The target is a RusA family crossover junction endodeoxyribonuclease from Bacteroides sp., one of a family of enzymes that cut four-way DNA junctions. The sequence may cover only one domain.

Target: MNEYNFKINPCPAPRMTQSDRWNKRPVVQRYFAFRDELKYLAYLNGCEGIPGTLDAIIFSIPMPKSWSNKKRAEMEGTAHTQTPDLDNLLKAFLDALCPQDSYIHCIGKLKKVWSKEGNIHLKICKNSNVTLH

The binder is a nanobody, numbered sequentially along its chain rather than by an antibody scheme.

Starting design: QVQLVESGGGLVQPGGSLRLSCAASGITGRIFFMGWYRQAPGKQRELVARSKSSGSTDYADSVKGRFTISRDNDKSTVYLQMNSLKPEDTAVYYCNIYWFDDNGYLGSESWGQGTQVTVSS

Folding the sequences together gives this model.
Amino acid sequence: MNEYNFKINPCPAPRMTQSDRWNKRPVVQRYFAFRDELKYLAYLNGCEGIPGTLDAIIFSIPMPKSWSNKKRAEMEGTAHTQTPDLDNLLKAFLDALCPQDSYIHCIGKLKKVWSKEGNIHLKICKNSNVTLH
Amino acid sequence: QVQLVESGGGLVQPGGSLRLSCAASGITGRIFFMGWYRQAPGKQRELVARSKSSGSTDYADSVKGRFTISRDNDKSTVYLQMNSLKPEDTAVYYCNIYWFDDNGYLGSESWGQGTQVTVSS
Repeated sequence: MNEYNFKINPCPAPRMTQSDRWNKRPVVQRYFAFRDELKYLAYLNGCEGIPGTLDAIIFSIPMPKSWSNKKRAEMEGTAHTQTPDLDNLLKAFLDALCPQDSYIHCIGKLKKVWSKEGNIHLKICKNSNVTLH
Repeated sequence: QVQLVESGGGLVQPGGSLRLSCAASGITGRIFFMGWYRQAPGKQRELVARSKSSGSTDYADSVKGRFTISRDNDKSTVYLQMNSLKPEDTAVYYCNIYWFDDNGYLGSESWGQGTQVTVSS
């Protein structure tokens, strides 16, 4: 299997402080809950690991509830150009599914978009499974 | 090796109560959730109740208000208090955990052997 859709709201990696070891801030609690949930979703979908070459990682960010139905229809699938930053979303994703990400050398498409519901789409390159040799 | 020891099943009259327990041993990391599934003859296994380490709980609609899940994290033990039991609650009840090894990349799922609950007059 080379294509996955994880039904989860994308979560950025936060900046950690020493006090978070004892009294984790809500943002840090959400981050660790996100990592655990994403690991469980990967298990349920038979996603056993992240290879060094990926075709796509697409973060679908839920649209604000304050938007009209017309605006939601217009914005669906369009570029998300606000916080959270794409690099922080990627870091959280890799922290969850890739314990050593130094071997990742290629991501074909990396995007964040507006969407009705949260999702993380992962597409693995068919030839990337050979890199384990 | 992870082992799950279930207890508390049995035969009970309608309206009665039972308390299931499941003790996990051999965990070399942290537990993401502990919970209970059940399977009646000829039916698919279904979630009954689940408790995540975050404290959040999930219940099947058919048991809400009658069943209560709780945990003793110090003993790695989950309990299911079953009140107002009905004949349709008759099933084999399975303890289920998902846990992360300290050295593991992804988590692992473990299941108990099951304990029979029979609600019959």

The site centres on a helical stretch of the target that presents acidic Asp36 and Glu37, basic Lys39, and aromatic Tyr40 and Tyr43, with loops nearby. Every structure here is computed, and every effect comes from comparing predicted interfaces, with nothing measured. Each design is built on the running best, which at first is the starting design.

Take p.Arg30Thr + p.Tyr98Ile + p.Phe100Asp. In the binder's CDR1, Arg30 forms a salt bridge with target Asp36. In CDR3, Tyr98 rests against target Tyr40 and Tyr43, and Phe100 against Asp36 and Lys39. True or false: these swaps weaken predicted binding? True, and greatly. No reliable pose emerges. A positive charge and two rings go while an acid arrives near Asp36, so any of the three could be responsible.

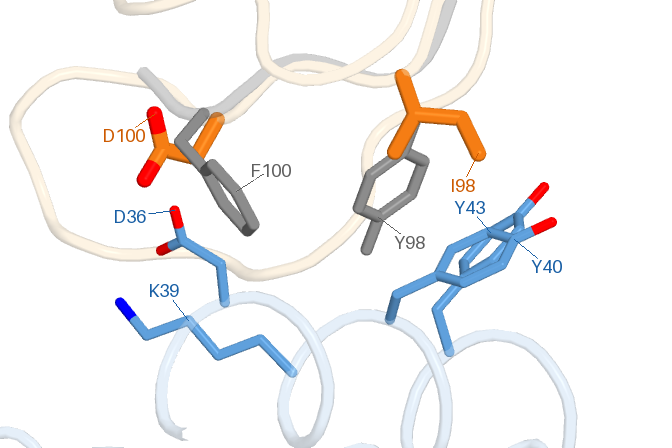
The swaps p.Tyr98Ile and p.Phe100Asp laid onto the earlier pose by target Asp36, Lys39, Tyr40 and Tyr43, with old side chains gray, new ones orange and target residues blue. Here and below, any dashes link polar atoms that lie close in one sampled model; some don't hold up in repeat predictions, and the text doesn't count them.

Binder Gly107, in CDR3, has no consistent contact with the target. What verdict describes the predicted effect of p.Gly107Lys on binding? Decline. The lysine finds no steady partner either, but the pose moves. Binder Leu106 gains contact with target Tyr40 and Tyr43, while binder Glu109 loses its hydrogen bond and packing with Tyr43, and binder Tyr105 leaves target Pro99. Glycine may allow a loop shape that lysine disfavors.

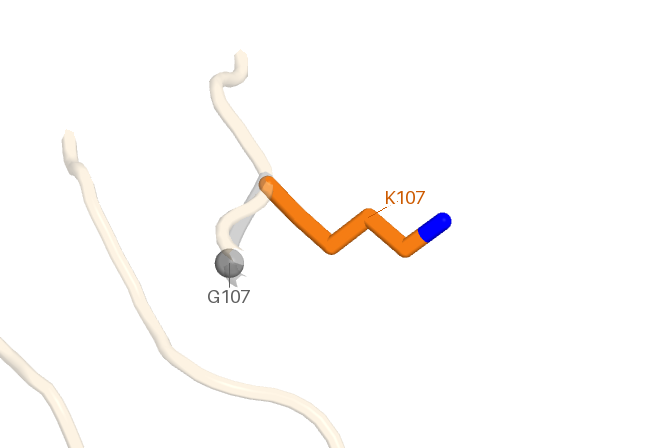
The swap p.Gly107Lys, with the old binder laid onto the new pose and no target residue near enough to draw.

Binder Tyr98 lies against the two target tyrosines. Is p.Tyr98Leu tolerated without loss of predicted affinity? No, affinity is expected to fall, and the binder's placement becomes uncertain. Leucine is hydrophobic, but it probably cannot replace the broad, flat face that a ring offers Tyr40 and Tyr43.

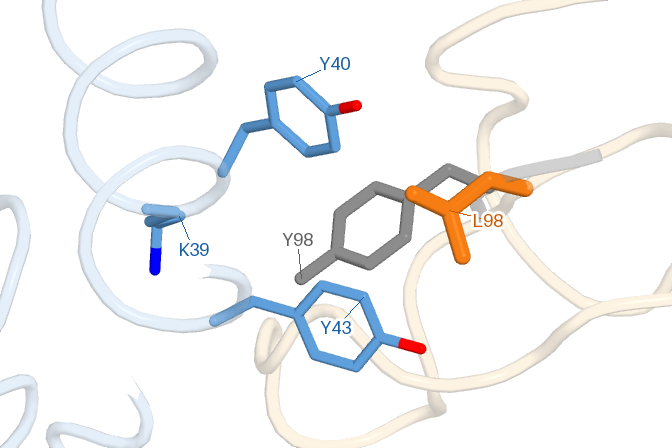
The swap p.Tyr98Leu beside target Lys39, Tyr40 and Tyr43.

In CDR1, binder Phe32 covers target Asp36, Glu37 and Tyr40. Does p.Phe32Met retain, exceed or fall short of the modelled binding of the running best? It falls far short, with no trustworthy pose. A slim, flexible methionine likely covers this stretch of helix less well than a rigid ring.

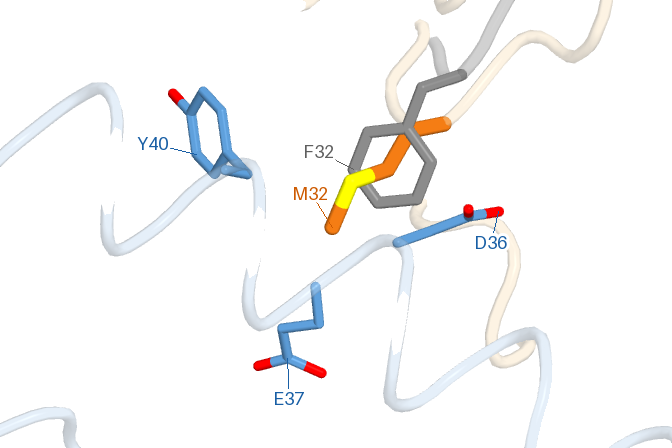
The swap p.Phe32Met beside target Asp36, Glu37 and Tyr40.

Now try p.Tyr98Ile alone, at the binder position facing target Tyr40 and Tyr43. True or false: it makes a weaker predicted binder? True, much weaker, and the complex cannot be placed with confidence. Isoleucine lacks the ring, as leucine does, and branching next to the backbone may make its fit poorer still. This swap could by itself account for the first design's decline.

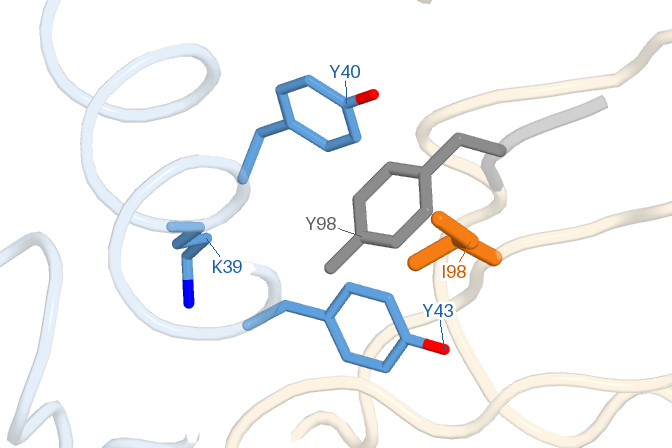
The swap p.Tyr98Ile beside target Lys39, Tyr40 and Tyr43.

Binder Arg30 pairs its charge with target Asp36. What does p.Arg30Asn do to computed binding? Decline, and a steep one, leaving no dependable pose. Asparagine is shorter and neutral, which suggests that this binding arrangement leans on the salt bridge.

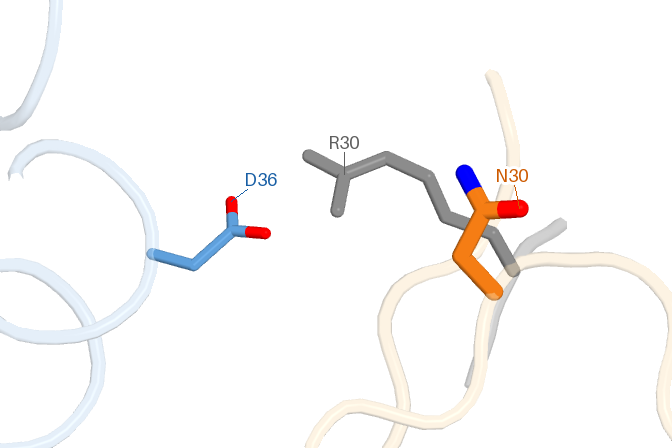
The swap p.Arg30Asn near target Asp36.

Consider p.Phe33Gly + p.Phe100Val + p.Glu109Asp. Binder Phe33 in CDR1 touches target Tyr40, Phe100 touches Asp36 and Lys39, and Glu109 in CDR3 packs against Tyr43 and hydrogen bonds to it. Is the set tolerated without loss of predicted affinity? No, the loss is large, and the pose is unresolved. All three side chains shrink, probably stripping contact from several places along the helix, though their shares cannot be separated.

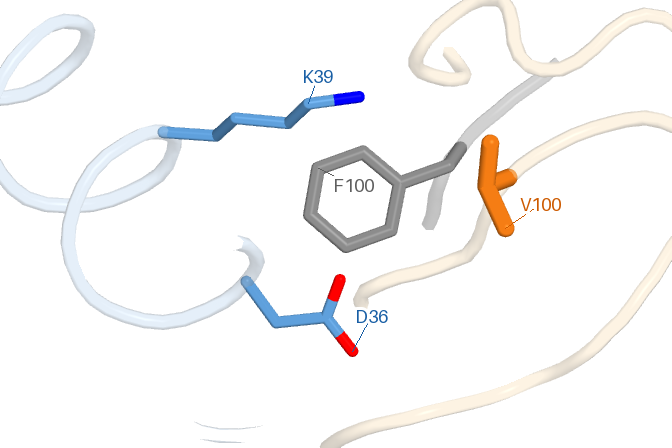
The swap p.Phe100Val laid onto the earlier pose near target Asp36 and Lys39.

Next comes p.Arg30Lys + p.Arg50Phe + p.Phe100Ile. Binder Arg30 bridges to target Asp36, Arg50 in CDR2 only grazes Tyr40, and Phe100 sits on Asp36 and Lys39. Does this design retain, exceed or fall short of the running best's predicted binding? It falls well short, without a credible pose. Keeping a positive charge at position 30 is not enough in this combination, but we cannot tell whether lysine or its companions are at fault.

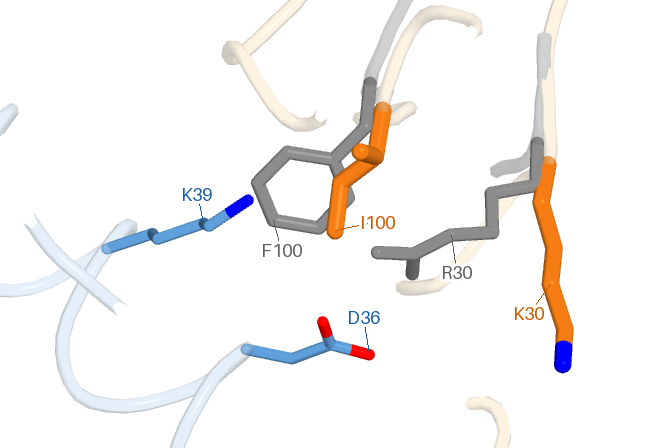
The swaps p.Phe100Ile and p.Arg30Lys laid onto the earlier pose near target Asp36 and Lys39.

Suppose p.Arg30Asp replaces the binder's salt bridge partner for target Asp36. True or false: modelled binding weakens? True, sharply, and no firm placement is found. Two acids here would be expected to repel. Since neutral asparagine also fares badly, simply losing the arginine may be explanation enough.

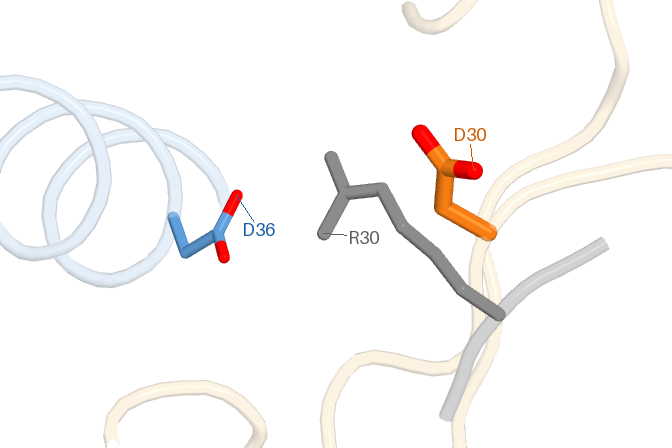
The swap p.Arg30Asp near target Asp36.

Now take p.Phe32Tyr + p.Lys52Ala + p.Leu106Arg. Binder Phe32 lies over target Asp36, Glu37 and Tyr40, Lys52 in CDR2 forms a salt bridge with Glu37, and Leu106 in CDR3 leans on Lys39. Which word sums up the predicted change in binding? Decline, by a wide margin, with the pose in doubt. Alanine cannot pair with Glu37, and arginine brings positive charge toward Lys39. Either could hurt, so this says little about tyrosine at position 32.

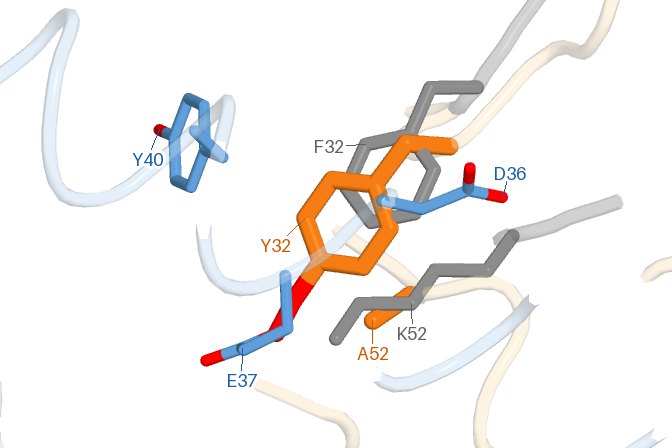
The swaps p.Phe32Tyr and p.Lys52Ala beside target Asp36, Glu37 and Tyr40.

The swaps p.Arg30Lys + p.Phe100Tyr + p.Glu109Gln alter the binder's salt bridge to target Asp36, its ring on Asp36 and Lys39, and its hydrogen bond to Tyr43. Are they tolerated without loss of expected affinity? No, it drops heavily, and no convincing pose remains. Each new residue resembles the old one, but small changes in reach and hydrogen bonding may add up. None is tested alone.

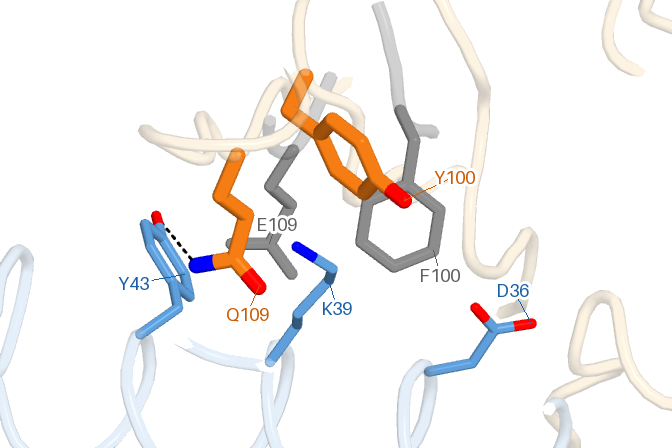
The swaps p.Phe100Tyr and p.Glu109Gln beside target Asp36, Lys39 and Tyr43.

Binder Phe100 meets target Asp36 and Lys39. Does p.Phe100Trp retain, exceed or fall short of the computed binding of the running best? It falls short, and its placement is unreliable. The side chain is still aromatic, so the larger ring system may simply be awkward to accommodate in this arrangement.

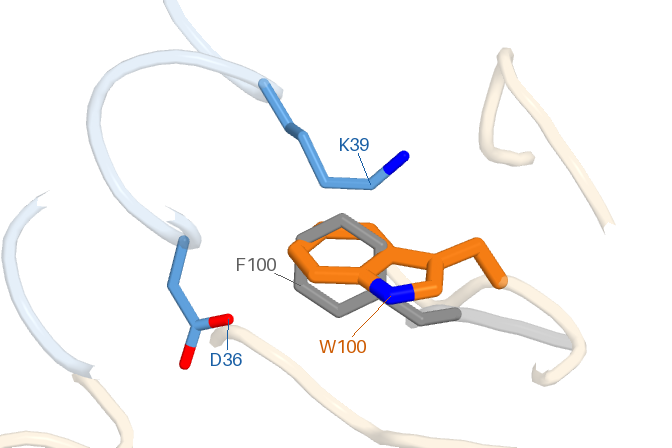
The swap p.Phe100Trp beside target Asp36 and Lys39.

Consider p.Arg30His + p.Phe32Arg + p.Glu109Leu. Binder Arg30 pairs with target Asp36, Phe32 contacts Asp36, Glu37 and Tyr40, and Glu109 hydrogen bonds to Tyr43. True or false: predicted binding gets weaker? True, far weaker, with no settled pose. Histidine is mostly neutral, and leucine cannot make the hydrogen bond. An arginine at 32 might suit the nearby acids, but it costs a ring and does not rescue this combination.

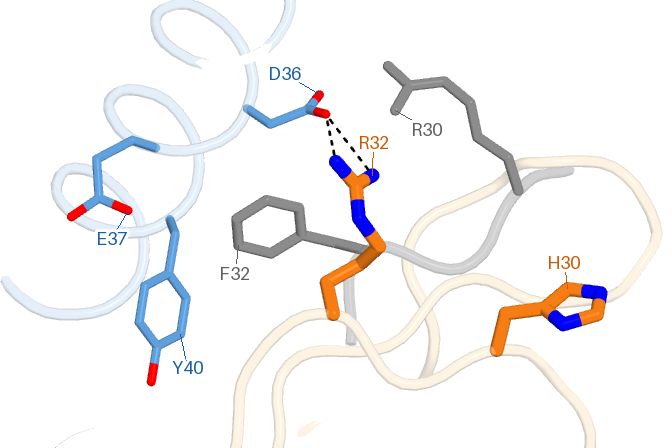
The swaps p.Phe32Arg and p.Arg30His beside target Asp36, Glu37 and Tyr40.

Now try p.Phe32Trp + p.Tyr98Phe + p.Gly104Ser. Binder Phe32 contacts target Asp36, Glu37 and Tyr40, Tyr98 contacts Tyr40 and Tyr43, and Gly104 in CDR3 has no regular partner. What verdict describes the predicted consequence for binding? Improvement. All three swaps carry forward as the new running best.

Trp32 and Phe98 keep their predecessors' partners, and Ser104 still has none. Elsewhere, binder Tyr105 gains a hydrogen bond to the backbone of target Asp95 and packs against Ala96. Both interface positions stay aromatic, which fits the earlier losses with methionine, leucine and isoleucine, and the hydroxyl at 98 appears dispensable. No single swap can be credited with the gain.

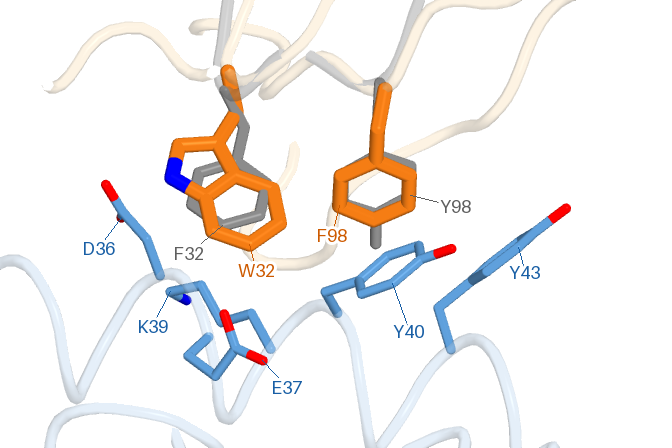
The swaps p.Phe32Trp and p.Tyr98Phe beside target Asp36, Glu37, Lys39, Tyr40 and Tyr43.

On that background, take p.Arg30Met + p.Arg50Glu + p.Glu109Tyr. Binder Arg30 bridges to target Asp36, Arg50 brushes Tyr40, and Glu109 hydrogen bonds to Tyr43. Are these tolerated without loss of modelled affinity? No, the loss is severe, and the binder cannot be confidently positioned. Removing two positive charges and adding an acid at 50 probably suits the acidic part of the helix poorly, and the bulk at 109 may contribute.

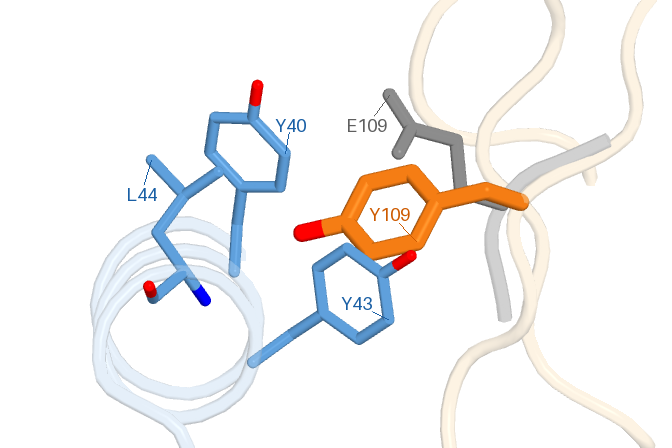
The swap p.Glu109Tyr laid onto the earlier pose near target Tyr40, Tyr43 and Leu44.

The swaps p.Phe100Pro + p.Tyr105Arg + p.Leu106Trp all lie in CDR3. Binder Phe100 touches target Asp36 and Lys39. Tyr105 hydrogen bonds through its own backbone to Lys39, bonds to the backbone of Asp95, and lies along Ala96 through Pro99. Leu106, in the current model, touches Glu48. Does this design retain, exceed or fall short of the running best's predicted binding? It exceeds it and becomes the running best, with all three swaps kept.

The pose shifts. Pro100 makes no lasting contact, while Arg105 hydrogen bonds to the backbones of target Glu48 and His133 and rests on Glu48 and Gly49. Trp106 nestles among Lys39, Ala42, Tyr43, Cys47, Gly49 and Leu97, and hydrogen bonds to the backbone of Cys47. Elsewhere, binder Trp32 trades Glu37 and Tyr40 for Lys39, Phe33 gains Glu37, and Ser53 hydrogen bonds to Asp36.

Tryptophan plausibly suits this niche because it combines a broad nonpolar face with a hydrogen bond donor, while arginine can reach backbone oxygens. Proline may help shape the loop, but the three contributions are not separated.

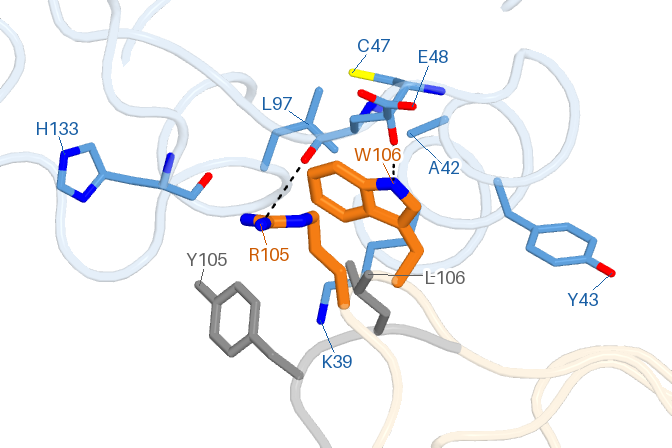
The swaps p.Tyr105Arg and p.Leu106Trp, with the old binder laid onto the new pose, among target Lys39, Ala42, Tyr43, Cys47, Glu48, Leu97 and His133.

Consider p.Asp58Tyr + p.Arg105Tyr + p.Trp106Arg. Binder Asp58 in CDR2 has no steady target contact, Arg105 holds the backbones of target Glu48 and His133, and Trp106 sits between the helix, Cys47 and Leu97. True or false: predicted binding weakens? True, drastically, and no reliable pose survives. Arginine at 106 would put charge into a largely nonpolar niche beside Lys39, and tyrosine at 105 offers fewer hydrogen bond donors. These are likely causes, though the swap at 58 cannot be excluded.

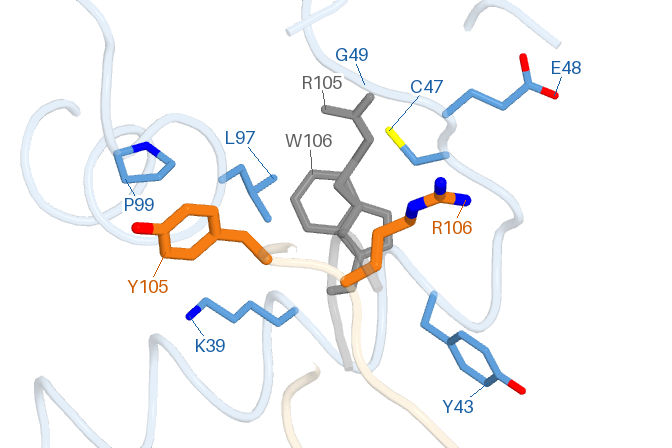
The swaps p.Arg105Tyr and p.Trp106Arg laid onto the earlier pose among target Lys39, Tyr43, Cys47, Glu48, Gly49, Leu97 and Pro99.

Binder Ser54, in CDR2, makes only glancing contact with target Ala33. How does p.Ser54Gly affect predicted binding? Improvement, and the swap is kept. Gly54 skims Ala33 just as lightly, so the contacts do not explain the gain. Glycine may ease the turn beside binder Lys52 and Ser53.

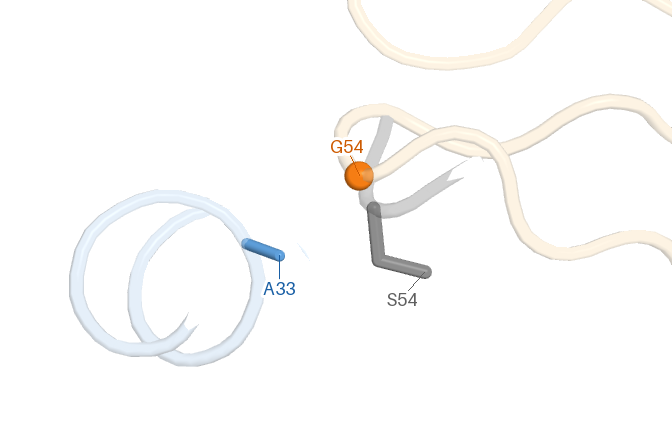
The swap p.Ser54Gly near target Ala33.

That design is the overall best, carrying p.Phe32Trp + p.Ser54Gly + p.Tyr98Phe + p.Phe100Pro + p.Gly104Ser + p.Tyr105Arg + p.Leu106Trp. It is predicted to bind far better than the starting design, although its modelled interface is only moderately certain.

Final design: QVQLVESGGGLVQPGGSLRLSCAASGITGRIWFMGWYRQAPGKQRELVARSKSGGSTDYADSVKGRFTISRDNDKSTVYLQMNSLKPEDTAVYYCNIFWPDDNSRWGSESWGQGTQVTVSS

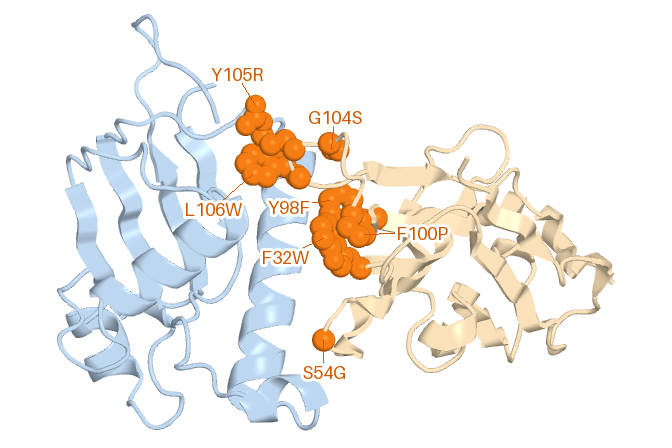
The whole final complex, with the target pale blue, the binder pale orange and side chains that differ from the start as orange spheres.

So what does this target want from a binder? The predictions favor aromatic rings along its helix: binder Trp32 on Asp36 and Lys39, Phe33 on Glu37 and Tyr40, and Phe98 on Lys39, Tyr40 and Tyr43. They also favor a large ring at binder position 106, between the helix and Leu97, with a long hydrogen bond donor at 105 reaching the backbones of Glu48 and His133.

Polar partners complete the modelled interface. Binder Lys52 pairs with target Glu37, and hydrogen bonds join binder Trp32 and Ser53 to Asp36, Arg50 to Tyr40, and Glu109 to Tyr43. Glycine is favored over serine at binder position 54.

The predictions argue against methionine at binder position 32, leucine or isoleucine at 98, lysine at 107 and, less directly, arginine at 106. Some preferences appear to depend on the pose. In the starting arrangement, replacing binder Arg30 with asparagine or aspartate, or enlarging Phe100, is costly, yet neither position is among the main contacts of the final model.